# Remodelling a nanobody interface on a Bacillota ATPase domain

A surface that places nonpolar side chains beside charged ones asks two things of a binder: it must shield the former from water while leaving the latter either solvated or paired. The helical site considered here, on a histidine kinase/HSP90-like ATPase domain-containing protein from Bacillota, poses this problem to a nanobody. All structures and binding effects are computed from modelled interfaces, and none is measured.

Target sequence: MNRTYKLIVDNISENISLVRLNTSFIASRLDFNIEEIEDIKVSVSEAVNYQLNISEKTEIEFLITNNEIQIDVINENLHKKEMNGTSDKFAKMILETLMDKVVFGEKKIHLSKKLKD

Starting nanobody: QVQLQESGGGLVQPGGSLRLSCAASGRTLRIFLSSWFRQAPGKEREFVATAFWNGKNKFYADSVQGRFTVSRDNAKNTVYLQMNSLKPEDTAVYYCAIVLYDPQMQRLDYWGQGTQVTVSS

Predicted starting complex, target first:
């Protein structure tokens, strides 16, 4: 049975801790270990940071399946982001290292992580 | 504030070796990742190597793969770049960078001042 969660907060750095708390709760619905849950939390905060201040709201959709968490960090203005050299390189490197799938779209960043066998 | 001090640069002949060090000082910190970048005169700063805090995830630019090794000593808050089989093309100013997260999970990127490496006969 798939479960969905949606979180909408002001797109300001002060709300990252709230995003992390909700991510931790949602990810704990699967049998991820402590390290994997922390990786998911860091990844969501990086995706939020990546698009910080280019919209008024941060919108995050979570999808939990039997063995996977999928996360969309949604920003309609994402395609208009001004690139920030090495900082953006760090963000992409972190996301791609910690998550199984990362897709930078025009209006969202898609992340997913699967349970290990 | 975190301050980074690079050392170990210098002049070396082609085929030689150098070990760069990057010591982090200031408040007590858990380094999430460390990276080395380099910049040759007239070129853009380019990625060299990265190591994550867990010691398992390390990445190298194609141009240095197999010749350079990144490591760190968590007890000393020091990051190392071992450079072997050096080539004239490795001549550049080498920069250390570290990434950490504050208690509010804001990412903080710190850069050193750079150390010159010159590979010439």
């Amino acid at each position: 049975m798939n479960r969905t969660y949606k979180l909408i907060v002001d797109n300001i750095s002060e709300n990252i801790s709230l995003v992390r708390l909700n991510t931790s709760f949602i990810a704990s619905r699967l049998d991820f270990n402590i390290e994997e849950i922390e990786d998911i939390k860091v990844s969501v905060s990086e995706a939020v940071n990546y698009q910080l201040n280019i919209s008024e709201k941060t919108e995050i959709e979570f999808l939990i399946t039997n063995n996977e968490i999928q996360i969309d960090v949604i920003n309609e203005n994402l395609h208009k982001k001004e690139m920030n050299g090495t900082s953006d390189k760090f963000a992409k490197m972190i996301l791609e290292t910690l998550m199984d799938k990362v897709v930078f779209g025009e209006k969202k960043i898609h992340l997913s992580k699967k349970l290990k066998d | 504030q975190v301050q980074l001090q690079e050392s170990g640069g210098g002049l070396v002949q082609p085929g030689g070796s150098l070990r760069l060090s990057c010591a982090a000082s200031g408040r007590t910190l858990r380094i999430f990742l460390s990276s080395w970048f380099r910049q040759a005169p007239g070129k853009e700063r380019e990625f060299v190597a990265t190591a994550f805090w867990n010691g398992k995830n390390k990445f190298y630019a194609d141009s240095v793969q197999g010749r350079f090794t990144v490591s760190r000593d968590n007890a000393k808050n020091t990051v190392y770049l071992q450079m072997n089989s050096l080539k004239p093309e490795d001549t550049a100013v080498y920069y250390c960078a570290i990434v950490l997260y504050d208690p509010q999970m804001q990412r903080l990127d710190y850069w050193g001042q750079g150390t010159q490496v010159t590979v010439s006969s």

Numbering runs sequentially along each chain and follows no antibody scheme. At the outset, the binder's CDR1, CDR2 and framework cover the target's Phe90, Met93, Ile94 and Thr97, while CDR3 reaches Arg20, Val42, Glu46 and Ser87. Each variant is made from, and compared with, the working design, meaning the best one so far.

## CDR1 and CDR2 on the nonpolar helix face

L33N is predicted to impair binding severely. The binder's Leu33, in CDR1, rests against the target's Phe90 and Ile94, and with asparagine there the complex cannot be modelled reliably. An amide is presumably costly to bury among side chains that offer it no hydrogen bond.

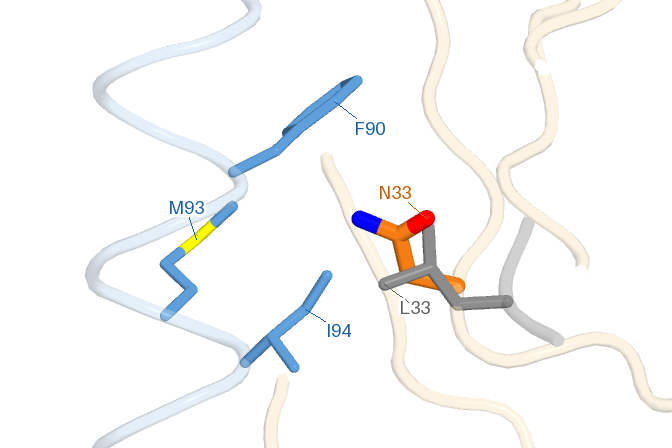
L33N beside the target's Phe90, Met93 and Ile94, with the old side chain gray, the new one orange and target residues blue. Only one of the repeated predictions is pictured each time, with dashes for its possible hydrogen bonds; only those that persist from model to model count as bonds in the text.

If F52A is made, predicted binding goes up. Phe52 of CDR2 spans the target's Met93, Ile94 and Thr97, whereas alanine keeps only Thr97. Although a few contacts lapse elsewhere, the binder's Leu33 now reaches Met93, its Phe59 meets Glu96, and its Arg30 forms a salt bridge with Glu35. Removing the ring may let the surfaces settle together differently. This variant becomes the working design.

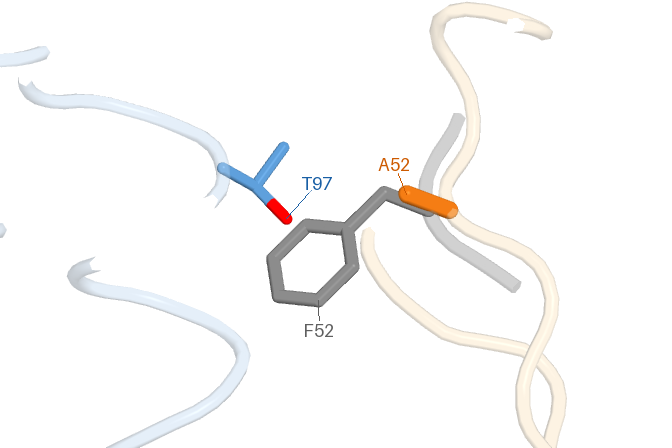
F52A near the target's Thr97, with the old binder superimposed on the new pose.

For N57P, the predicted outcome is a large loss of affinity. Asn57 of CDR2 lies against the target's Thr97, which proline only grazes. The binder's Lys56 gains a salt bridge to Asp39, but the Arg30 bridge to Glu35 and the Leu33 contact with Met93 disappear. Proline's constrained backbone may distort the loop.

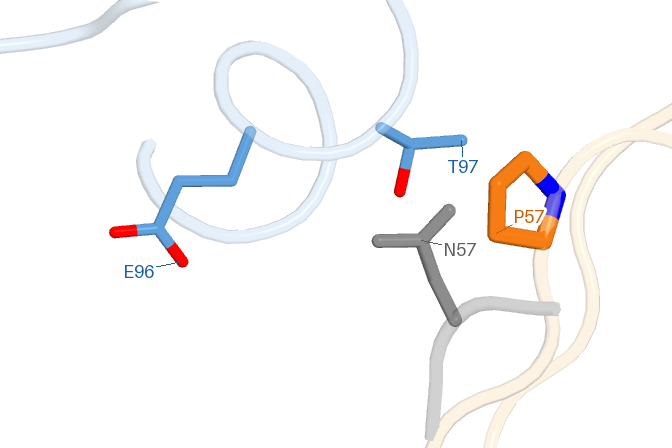
N57P with the target's Glu96 and Thr97.

F59Y is expected to give a much worse binder. Phe59 of CDR2 contacts the target's Met93 and Glu96, and tyrosine retains only Met93. The binder's Ala52 also leaves Thr97, and Arg30 again loses Glu35. The added hydroxyl may displace the loop, though the contacts do not show how.

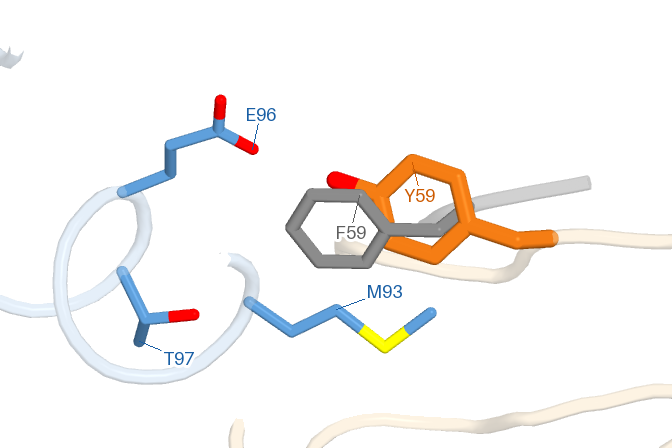
F59Y with the target's Met93, Glu96 and Thr97.

One would expect the L33K variant to bind far more weakly than the working design. Leucine now sits among the target's Phe90, Met93 and Ile94, and lysine yields no dependable complex. As with asparagine, the likely cost is a polar group in nonpolar surroundings.

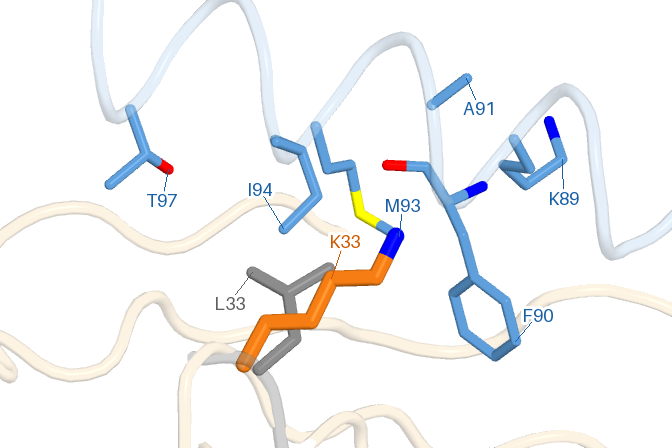
L33K, overlaid on the earlier design's pose, beside target residues including Phe90, Met93 and Ile94.

## The acidic contacts and the CDR2 loop

R107P is predicted to be a major impairment. Arg107 of CDR3 forms a salt bridge with the target's Glu46 and hydrogen bonds to the side chain and backbone of Ser87. Proline can supply none of these and also restricts the loop, which may explain why no convincing binding geometry emerges.

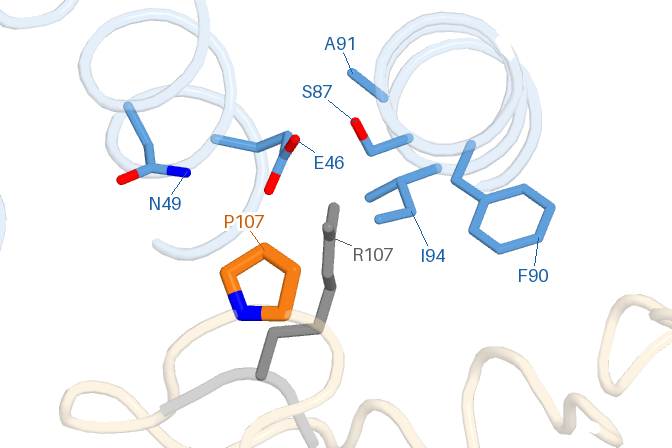
R107P near target residues including Glu46, Ser87 and Phe90.

With R30K+N57D, predicted binding stays about where it is. In CDR1, lysine preserves Arg30's salt bridge to the target's Glu35 and adds one to Asp39. In CDR2, aspartate only brushes Thr97, against which Asn57 rests. The edits may each be harmless or may offset one another, and neither is carried forward.

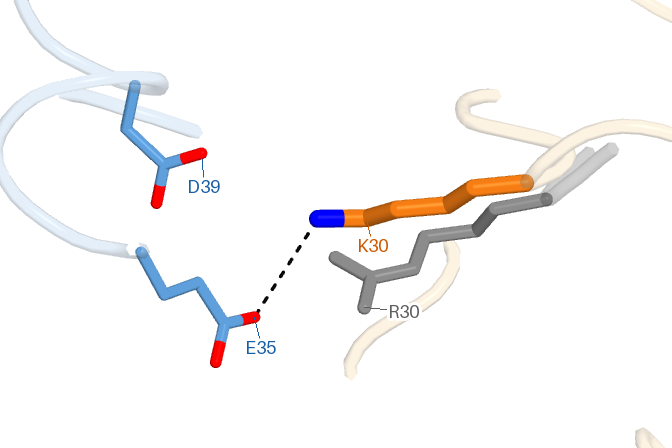
The R30K edit with the target's Glu35 and Asp39.

For A52S, the prediction is a steep fall in affinity. The binder's Ala52 touches the target's Thr97, and the serine variant has no reliable placement. Since alanine is favored over both phenylalanine and serine, the position appears to suit a residue that is both small and nonpolar.

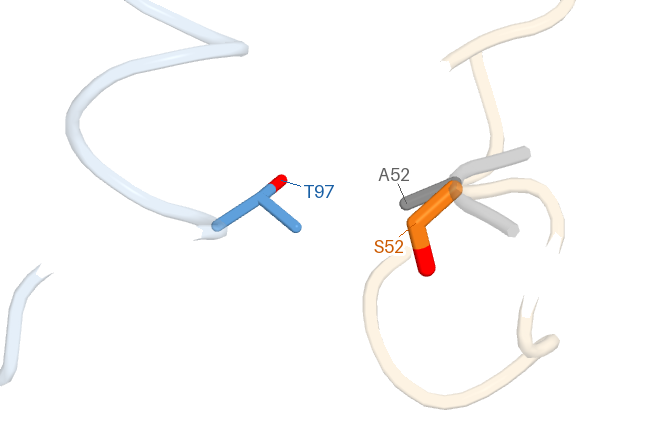
A52S beside the target's Thr97, with the variant overlaid on the earlier design's pose.

R30H probably makes a much poorer binder, according to the modelling. The binder's Arg30 pairs with the target's Glu35, whereas the histidine variant gives no trustworthy complex. Histidine is shorter and mostly uncharged at neutral pH, so it plausibly lacks the reach and charge that arginine and lysine share.

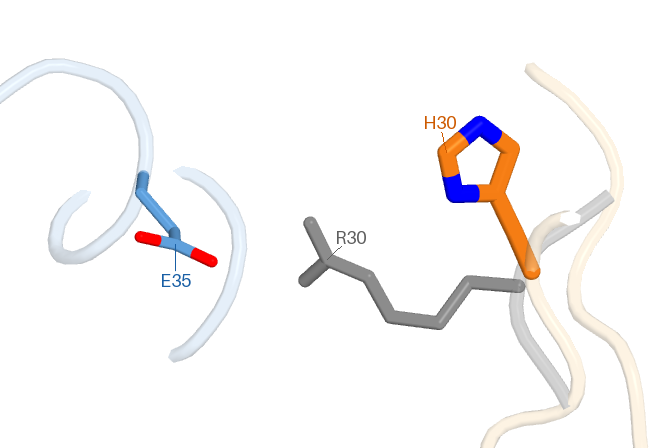
R30H near the target's Glu35, with the variant overlaid on the earlier design's pose.

One would expect the W53L variant to bind more tightly. Trp53 of CDR2 only skims the target's Glu35, and leucine instead lies lightly against Thr97 and Leu98. The binder's Asn57 exchanges its Thr97 contact for a hydrogen bond to the Glu96 backbone, while Met105 loses Val42. A smaller side chain may ease the fit of the loop, but such light contacts explain little. W53L joins F52A in the working design.

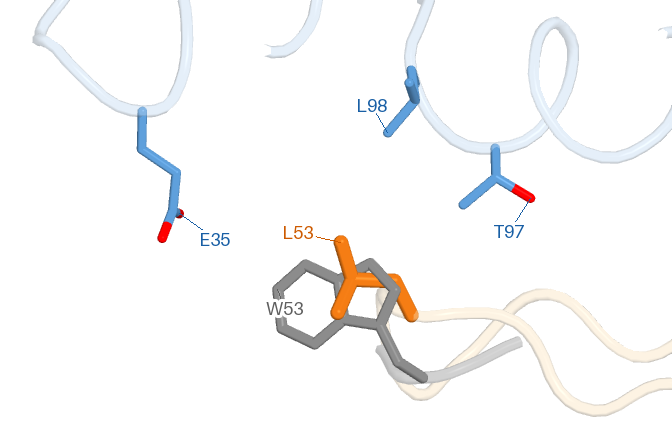
W53L with the target's Glu35, Thr97 and Leu98.

## CDR3 and the surrounding loops

R30P+Q104W is predicted to weaken binding greatly. In the working design, Arg30 now bridges to the target's Glu35, Glu38 and Asp39, and the backbone of Gln104 in CDR3 hydrogen bonds to Arg20. Neither replacement holds a steady contact, and the binder's Leu33 slips off Phe90 and Met93. Losing the positive charge is a plausible cause, but the effects of the two edits cannot be separated.

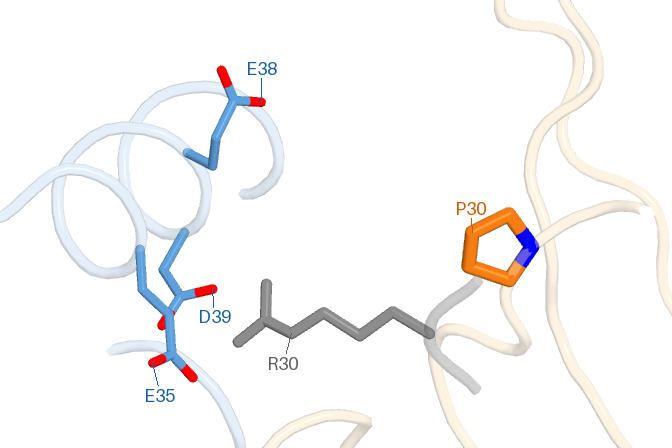
The R30P edit with the target's Glu35, Glu38 and Asp39.

If R107W is made, predicted binding drops sharply. Besides its bonds to the target's Glu46 and Ser87, the binder's Arg107 now leans on Phe90. Tryptophan offers a broad nonpolar face but no charge, and the complex cannot be placed with confidence. Together with proline, this suggests that arginine's polar network is what matters here.

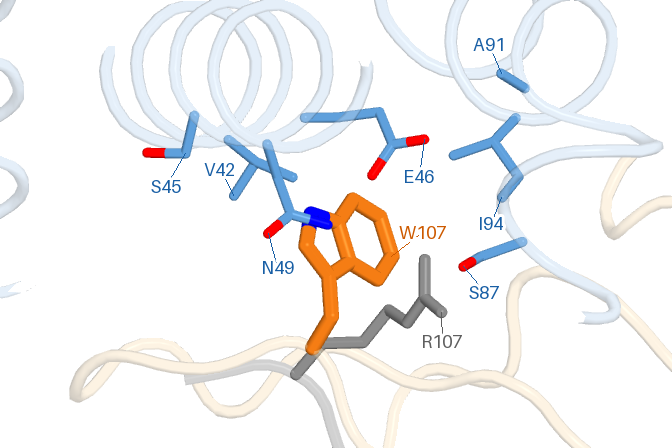
R107W among target residues including Val42, Glu46, Ser87 and Ile94.

The predicted outcome of Y101L is a large loss of affinity. Tyr101 of CDR3 lies against the target's Val42, Glu46 and Ile94 and hydrogen bonds to Glu46. Leucine keeps only Val42, and the binder also loses the links from Arg30 to Asp39 and from Asn57 to Glu96. Nonpolar character alone seems insufficient at this boundary between hydrophobic and charged surface.

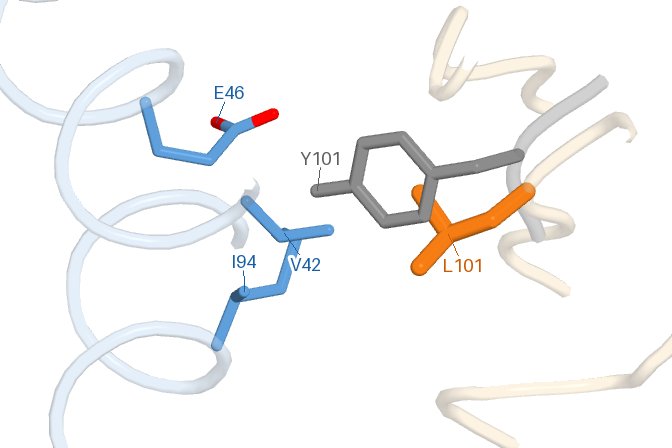
Y101L with the target's Val42, Glu46 and Ile94.

S35T+Y101H is expected to give a far weaker binder. In CDR1, threonine firms up Ser35's marginal contact with the target's Phe90. Histidine retains Tyr101's contacts with Glu46 and Ile94, including the hydrogen bond, but misses Val42, and the bond from the binder's Asn57 to Glu96 is lost. Tyrosine may be needed to span the whole patch, although the threonine could also be responsible.

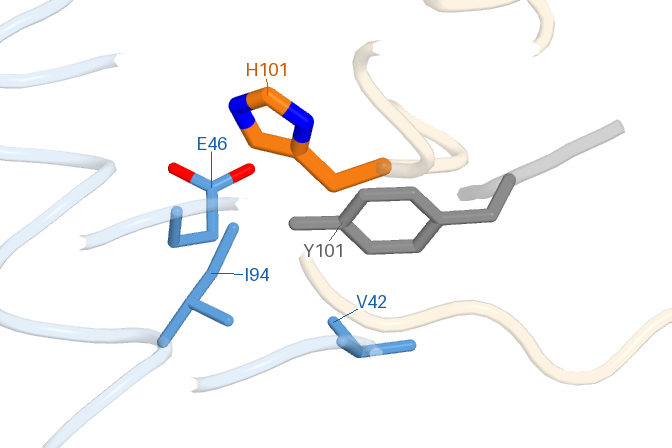
The Y101H edit with the target's Val42, Glu46 and Ile94.

One would expect the M105L+D109E variant, with both edits in CDR3, to bind more tightly. Met105 lies along the target's Arg20, Glu38 and Lys41, and leucine keeps these while adding Val42. Glutamate contacts Phe90 just as Asp109 does, and the binder's Leu53 settles onto Thr97. Branched leucine may fit better between Val42 and the aliphatic stems of the charged residues, but neither edit is tested alone. Both enter the working design.

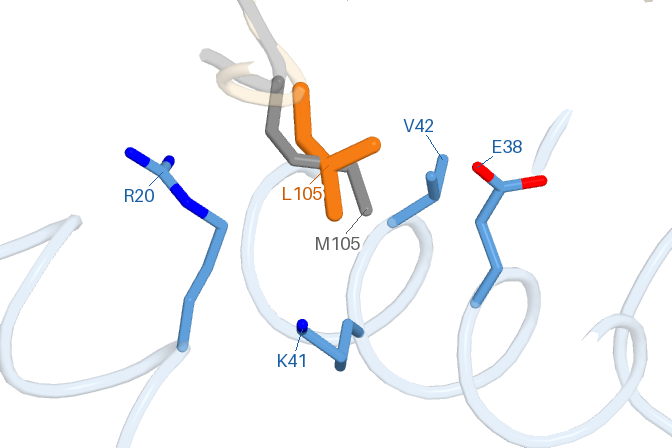
The M105L edit with the target's Arg20, Glu38, Lys41 and Val42.

L33S+F59E is a predicted impairment, and a large one. Serine keeps only a faint contact with the target's Phe90, where Leu33 covers Phe90, Met93 and Ile94. Glutamate trades Phe59's contacts with Met93 and Glu96 for a salt bridge to Lys89. The binder's Phe32 also leaves Ile94, and Leu53 leaves Thr97. The new ion pair apparently cannot repay the lost nonpolar contact, however the cost divides between the edits.

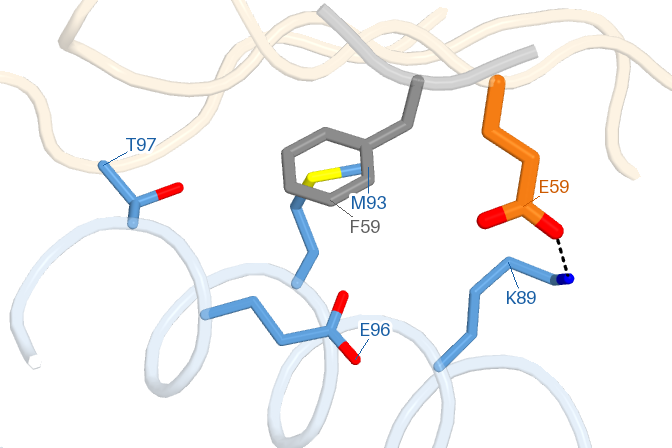
The F59E edit with the target's Lys89, Met93, Glu96 and Thr97.

## The assembled interface

The best design overall carries F52A+W53L+M105L+D109E. It is predicted to bind far better than the starting nanobody, and its interface is modelled with confidence.

Final nanobody: QVQLQESGGGLVQPGGSLRLSCAASGRTLRIFLSSWFRQAPGKEREFVATAALNGKNKFYADSVQGRFTVSRDNAKNTVYLQMNSLKPEDTAVYYCAIVLYDPQLQRLEYWGQGTQVTVSS

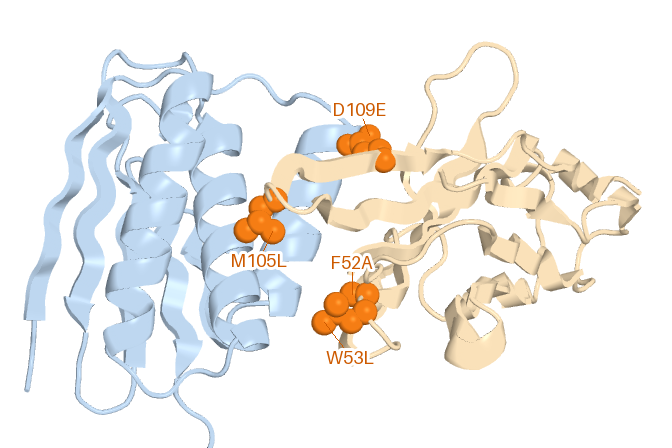
The whole final complex, with the target pale blue, the binder pale orange and side chains that differ from the start as orange spheres.

## What the target asks of a binder

The predictions favor nonpolar cover for the target's Phe90, Met93 and Ile94, centred on the binder's Leu33, with phenylalanine at 59 over Met93. The binder's Phe32, Phe37, Phe47, Val99 and Trp111 extend this cover, although none is varied here. Near the target's Thr97, the preference is for less bulk, with alanine at binder position 52 and leucine at 53.

The acidic residues call for long polar partners. The models favor arginine at binder position 30, or possibly lysine, facing Glu35 and its neighbors, and arginine at 107 to join Glu46 and Ser87. Tyrosine at 101 combines a hydrogen bond to Glu46 with cover for Val42 and Ile94. Leucine at 105 and glutamate at 109 are supported only as a pair.

The predictions argue against polar side chains at binder position 33, added hydroxyls at 52 or 59, proline at 57, leucine at 101, and loss of positive charge at 30 or 107. They also suggest that a new salt bridge is unlikely to compensate for disturbing the cover on the nonpolar helix face.